Biochemist: What is the starting design, and how does it sit?

Structural biologist: It is a nanobody against tRNA threonylcarbamoyladenosine biosynthesis protein TsaE from Hydrogenothermaceae. Every structure and binding effect here is computed, not measured.

Biochemist: The target sequence is: MEEKVLVKNLKELESFTQDFSKRLKGNEVILLEGDLGAGKTTFTKYLLKALGVEEEVTSPTFGIMNQYEGKNFDIYHLDMYRINSFDISDFIGKGLVIIEWPKENIDYKNVYKITINQLEDDSRLFIIEGG

The starting binder, numbered sequentially rather than by an antibody scheme, is: QVQLQESGGGLVQPGGSLRLSCAASGSDIEDYKAGWYRQPPGKQREWVATINSKGTTRYADSVKGRFAISRDNAKNTVYLQMNDLKPEDTAVYYCNALNRQSLSWGQGTQVTVSS

Structural biologist: Binder framework residues Y37, Q44, R45 and W47 lie along the target's Y81–D87 loop. Binder K33, T50 and R58 meet the acidic stretch around target D87 and D90, while CDR3 and W105 cover hydrophobic target residues I64, M65, F86 and F91.

Biochemist: What do N99H and R100D do in CDR3?

Structural biologist: N99's backbone hydrogen-bonds to target Q67, and R100 forms a salt bridge with target D74. The candidate is predicted to strengthen binding and becomes the running best. Neither new residue keeps a steady contact, but binder Q101 pairs backbones with target Q67, N52 packs against target D90, and K33 reaches target F91. The loop may settle differently, although W105 loses target F86.

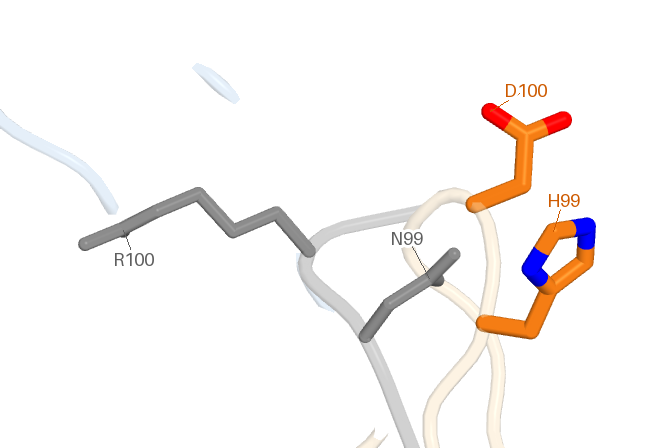
N99H and R100D, old binder overlaid on the new pose, with old side chains gray and new orange; target residues, blue elsewhere, are too distant to appear. Here and below, any dashes link polar atoms that lie close in one sampled model; the text counts only contacts that most of the models share.

Biochemist: And L98A with L103M?

Structural biologist: In CDR3, L98 rests on target M65 and F91, and L103 on target F86. Predicted affinity is far lower. M103 touches both M65 and F86, but A98 has no stable contact, and Q101's backbone pairing disappears. Alanine probably leaves the hydrophobic patch underfilled.

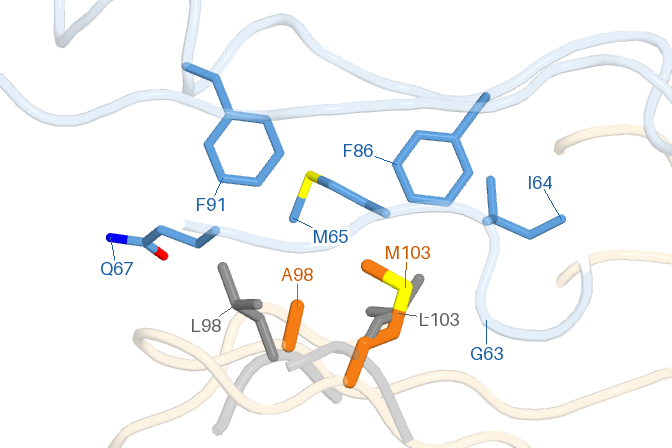
L98A and L103M near target M65, F86 and F91.

Biochemist: What about N52Y and Q101E?

Structural biologist: N52, in CDR2, hydrogen-bonds to target D90, and Q101 lies against target Q67. The modelled interface deteriorates sharply, and no reliable pose emerges. Tyrosine may be too bulky, or glutamate repelled by target E69.

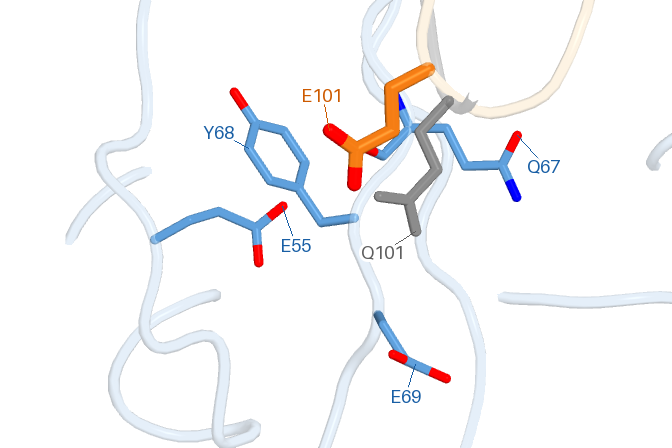
Q101E beside target Q67, Y68 and E69.

Biochemist: How does K33L with L98F fare?

Structural biologist: K33, in CDR1, forms salt bridges with target D87 and D90, while L98 covers target M65 and F91. This is expected to be a stronger binder, and both mutations join the running best. L33 gives up the salt bridges but still packs against D90 and F91, and F98 extends to target Q67 and Y76. Broader aromatic packing plausibly helps, though neither mutation is tested alone.

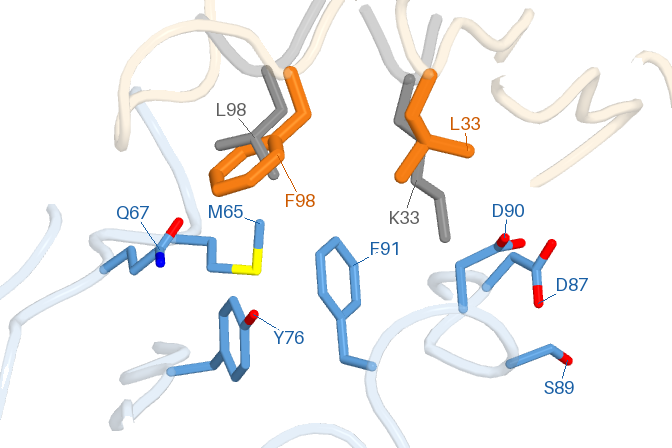
K33L and L98F among target M65, Y76, D90 and F91.

Biochemist: What happens with L33Q and T50P?

Structural biologist: L33 leans on target D90 and F91, and T50, in CDR2, hydrogen-bonds to target D87. The pair is predicted to be very damaging, leaving the placement uncertain. Proline removes the hydroxyl and could distort its strand.

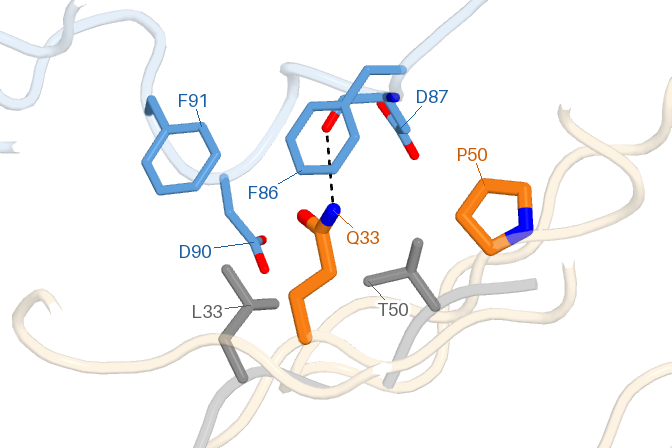
L33Q and T50P near target D87, D90 and F91.

Biochemist: And N96F with F98W?

Structural biologist: N96, in CDR3, only grazes target F86, whereas F98 contacts target M65, Q67, Y76 and F91. This is expected to be a much weaker binder, with no dependable pose. Enlarging both side chains may overfill the space.

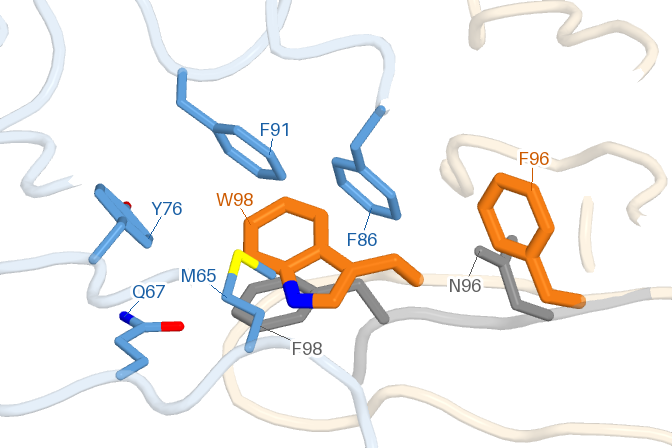
N96F and F98W by target M65, Y76, F86 and F91.

Biochemist: Suppose F98W comes with R58P instead?

Structural biologist: R58, in CDR2, packs against target S89 and now forms a salt bridge with target D90; F98 covers the patch around target M65. Predicted affinity drops steeply, and the pose is unresolved. Tryptophan is a recurring suspect, but proline also removes a charge pair and constrains the backbone.

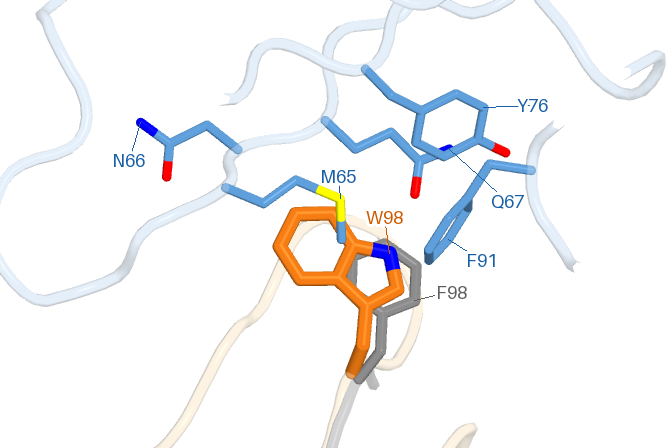
F98W overlaid on the earlier pose, near target M65, Y76 and F91.

Biochemist: What do L33R and T50R do?

Structural biologist: L33 touches target D90 and F91, and T50 bonds to target D87. The mutations are predicted to weaken binding greatly. Both arginines form salt bridges with D87 and D90, yet binder Y37 loses its hydrogen bond to D87's backbone. Two long, positive side chains may crowd each other and displace the framework.

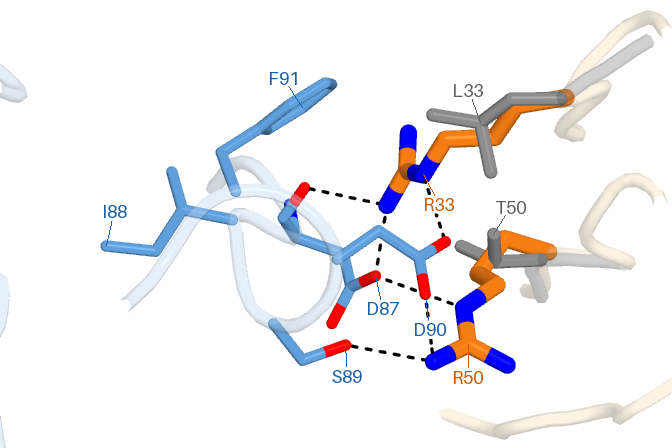
L33R and T50R facing target D87, S89 and D90.

Biochemist: How about N52H and L103W?

Structural biologist: N52 hydrogen-bonds to target D90, and L103 sits on target F86. The modelled interface deteriorates badly. W103 spreads over target M65, F86 and F91, but H52 scarcely reaches D90. Binder F98 also loses target Y76, and W105 its hydrogen bond to target G63, so the added bulk may shift its neighbours.

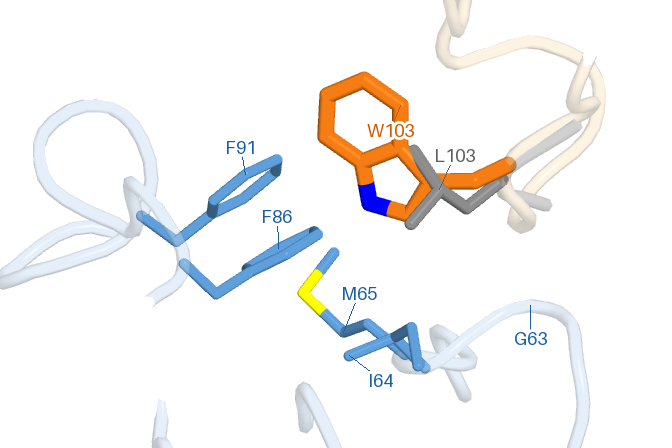
L103W against target M65, F86 and F91.

Biochemist: And R58L with L103D?

Structural biologist: R58 pairs with target D90, and L103 packs against target F86. Predicted affinity is much lower, without a trustworthy pose. Leucine cannot keep the salt bridge, and aspartate would put a charge against an aromatic ring; either could matter.

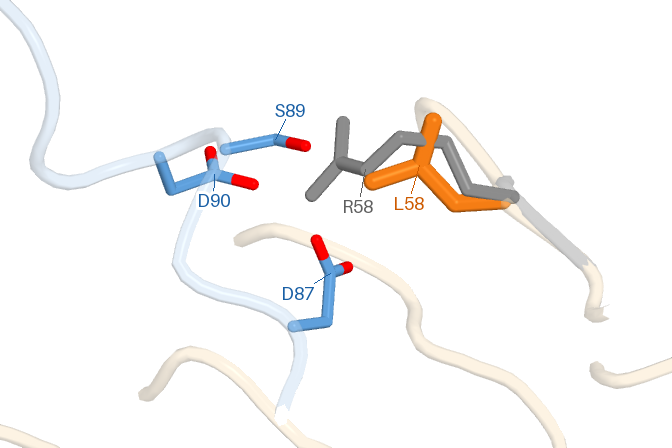
R58L overlaid on the earlier pose, near target D87, S89 and D90.

Biochemist: What comes of N96V and F98N?

Structural biologist: N96 brushes target F86, and F98 spans target M65 to Y76. The combination is predicted to be highly damaging, and the binder finds no clear position. A small polar residue at 98 probably cannot replace the ring's packing.

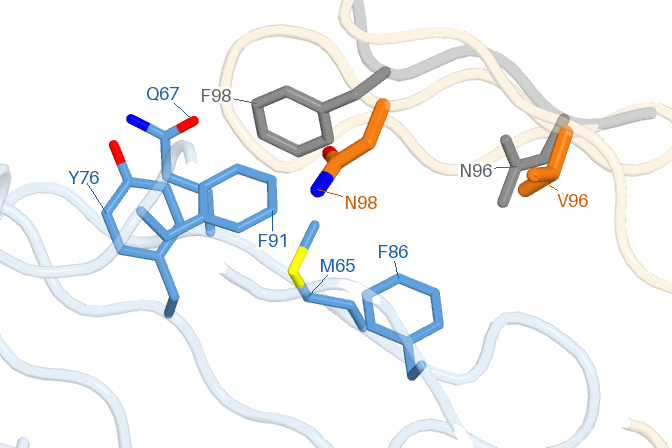
N96V and F98N overlaid on the earlier pose, by target M65, Y76, F86 and F91.

Biochemist: What about the binder mutations N52K and L103K?

Structural biologist: The asparagine bonds to target D90, and the leucine covers target F86. A far weaker binder is expected, with no settled pose. Lysine might suit D90 in principle, but burying its charge against F86 would likely be costly.

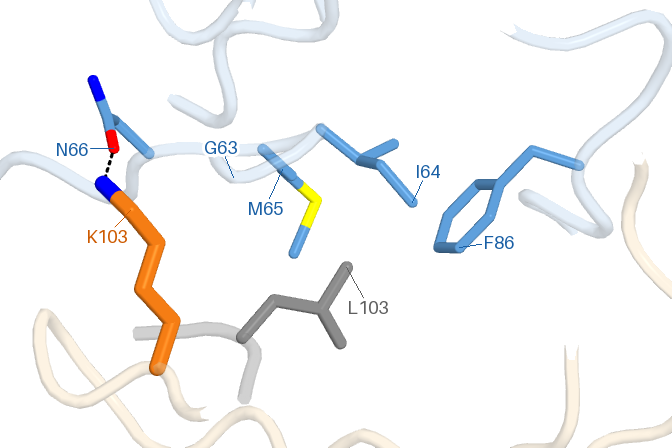
L103K near target I64, M65 and F86.

Biochemist: And T50K with F98R?

Structural biologist: T50 hydrogen-bonds to target D87, while F98 rests on target M65, Y76 and F91. Binding is predicted to weaken severely, and the arrangement is uncertain. Arginine may suit that hydrophobic patch poorly, and lysine may be too long at 50.

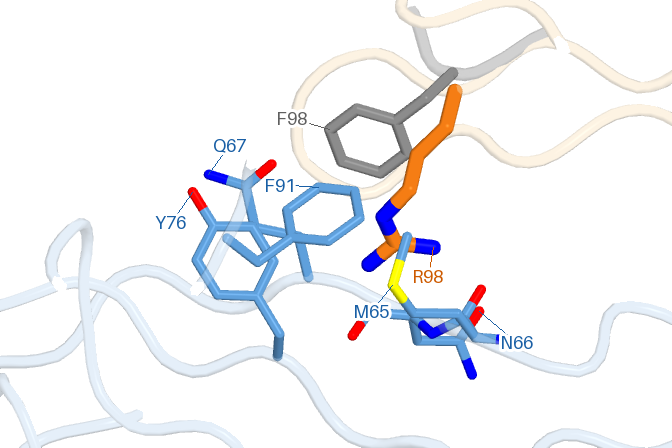
F98R overlaid on the earlier pose, near target M65, Y76 and F91.

Biochemist: How do N52Q and N96Y fare?

Structural biologist: N52 bonds to target D90, and N96 lies at the edge of target F86. Predicted affinity falls a long way, with no convincing pose. Glutamine's extra length could misplace the amide, or tyrosine may lack room.

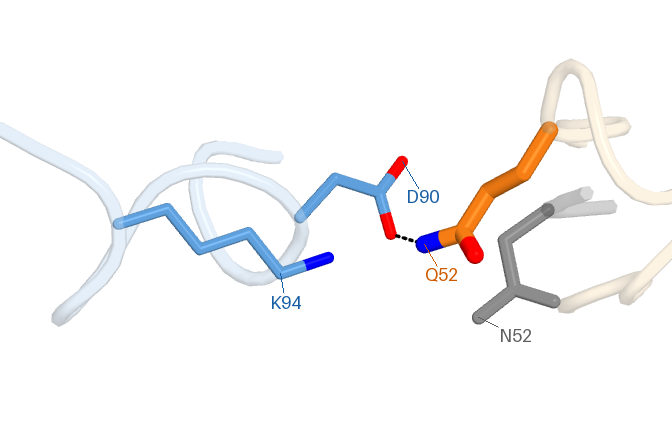
N52Q near target D90 and K94.

Biochemist: What of N96W with L103Y?

Structural biologist: Both old residues meet target F86, N96 only faintly. The modelled interface deteriorates greatly and yields no reliable placement. Two large rings may compete for the same space.

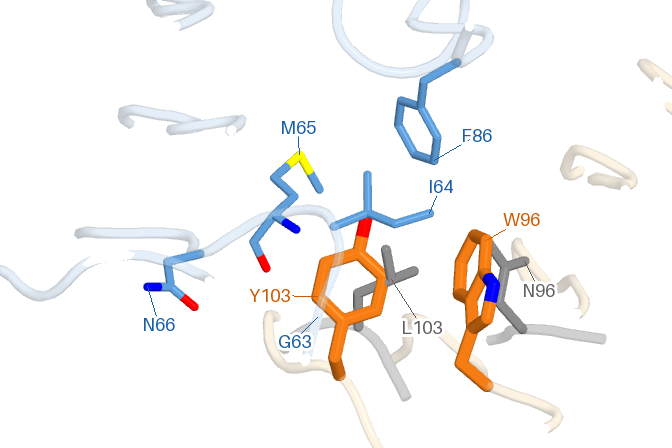
N96W and L103Y around target I64, M65 and F86.

Biochemist: And L33K with D100R?

Structural biologist: These restore starting residues where L33 packs against target D90 and F91 and D100 has no lasting contact. The pair is predicted to be tolerated, with affinity about unchanged, so the running best stays. K33 regains its salt bridges to target D87 and D90, and R100 pairs with target E69. These charge pairs may just offset the cost of shedding water. The result also hints that F98 drove the gain from K33L with L98F.

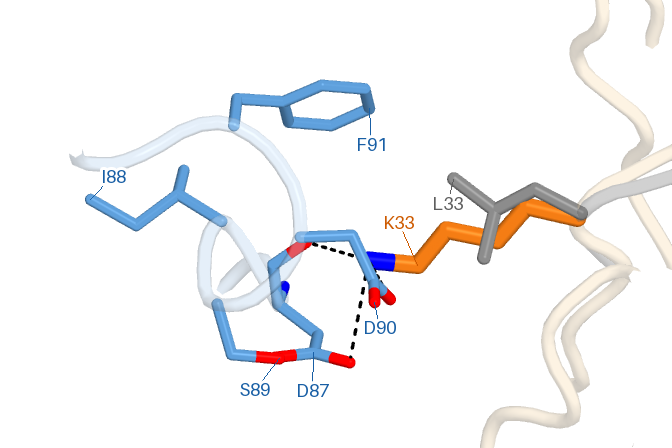
L33K beside target D87, D90 and F91.

Biochemist: What do R58S and F98I do?

Structural biologist: R58 meets target S89 and D90, and F98 lies across target M65, Q67, Y76 and F91. The candidate is expected to be a much weaker binder, with its pose undetermined. Serine cannot form the salt bridge, and branched isoleucine may fit less well than a flat ring.

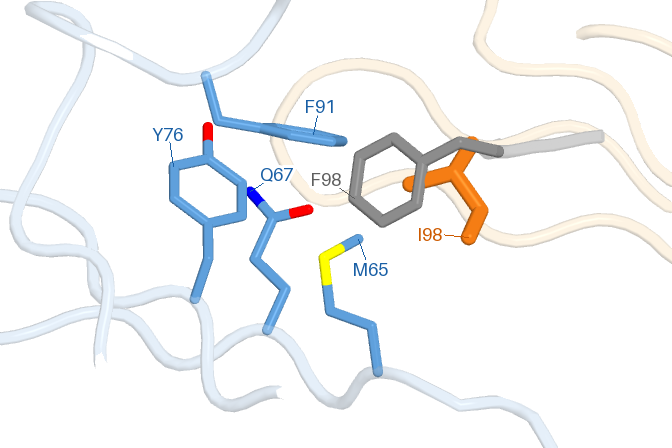
F98I near target M65, Q67, Y76 and F91.

Biochemist: Which design is best overall?

Structural biologist: The one carrying K33L, L98F, N99H and R100D. Its predicted affinity is far higher than the start's, and its interface is modelled with confidence.

Its sequence is: QVQLQESGGGLVQPGGSLRLSCAASGSDIEDYLAGWYRQPPGKQREWVATINSKGTTRYADSVKGRFAISRDNAKNTVYLQMNDLKPEDTAVYYCNAFHDQSLSWGQGTQVTVSS

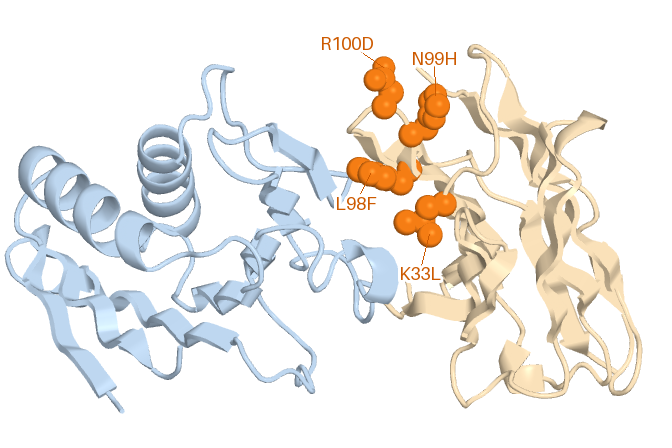
The final complex, target pale blue and binder pale orange, with side chains changed from the start as orange spheres.

Biochemist: So what does this target want from a binder?

Structural biologist: The predictions favor keeping binder Y37, Q44, R45 and W47 along the target's Y81–D87 loop, although these are never varied. They favor phenylalanine at binder 98, over target M65, Y76 and F91, with L103 and W105 covering target F86 and Q101 pairing backbones with target Q67.

Around target D87 and D90, they favor compact polar T50 and N52 plus positively charged R58 on the binder. Leucine with D100 and lysine with R100 both serve at binder 33.

Since mutations come in pairs, individual blame is uncertain. Still, the predictions argue against enlarging binder 96, putting small, polar or oversized residues at 98, placing charges or large rings at 103, introducing proline at 50 or 58, and crowding the acidic stretch with long basic side chains.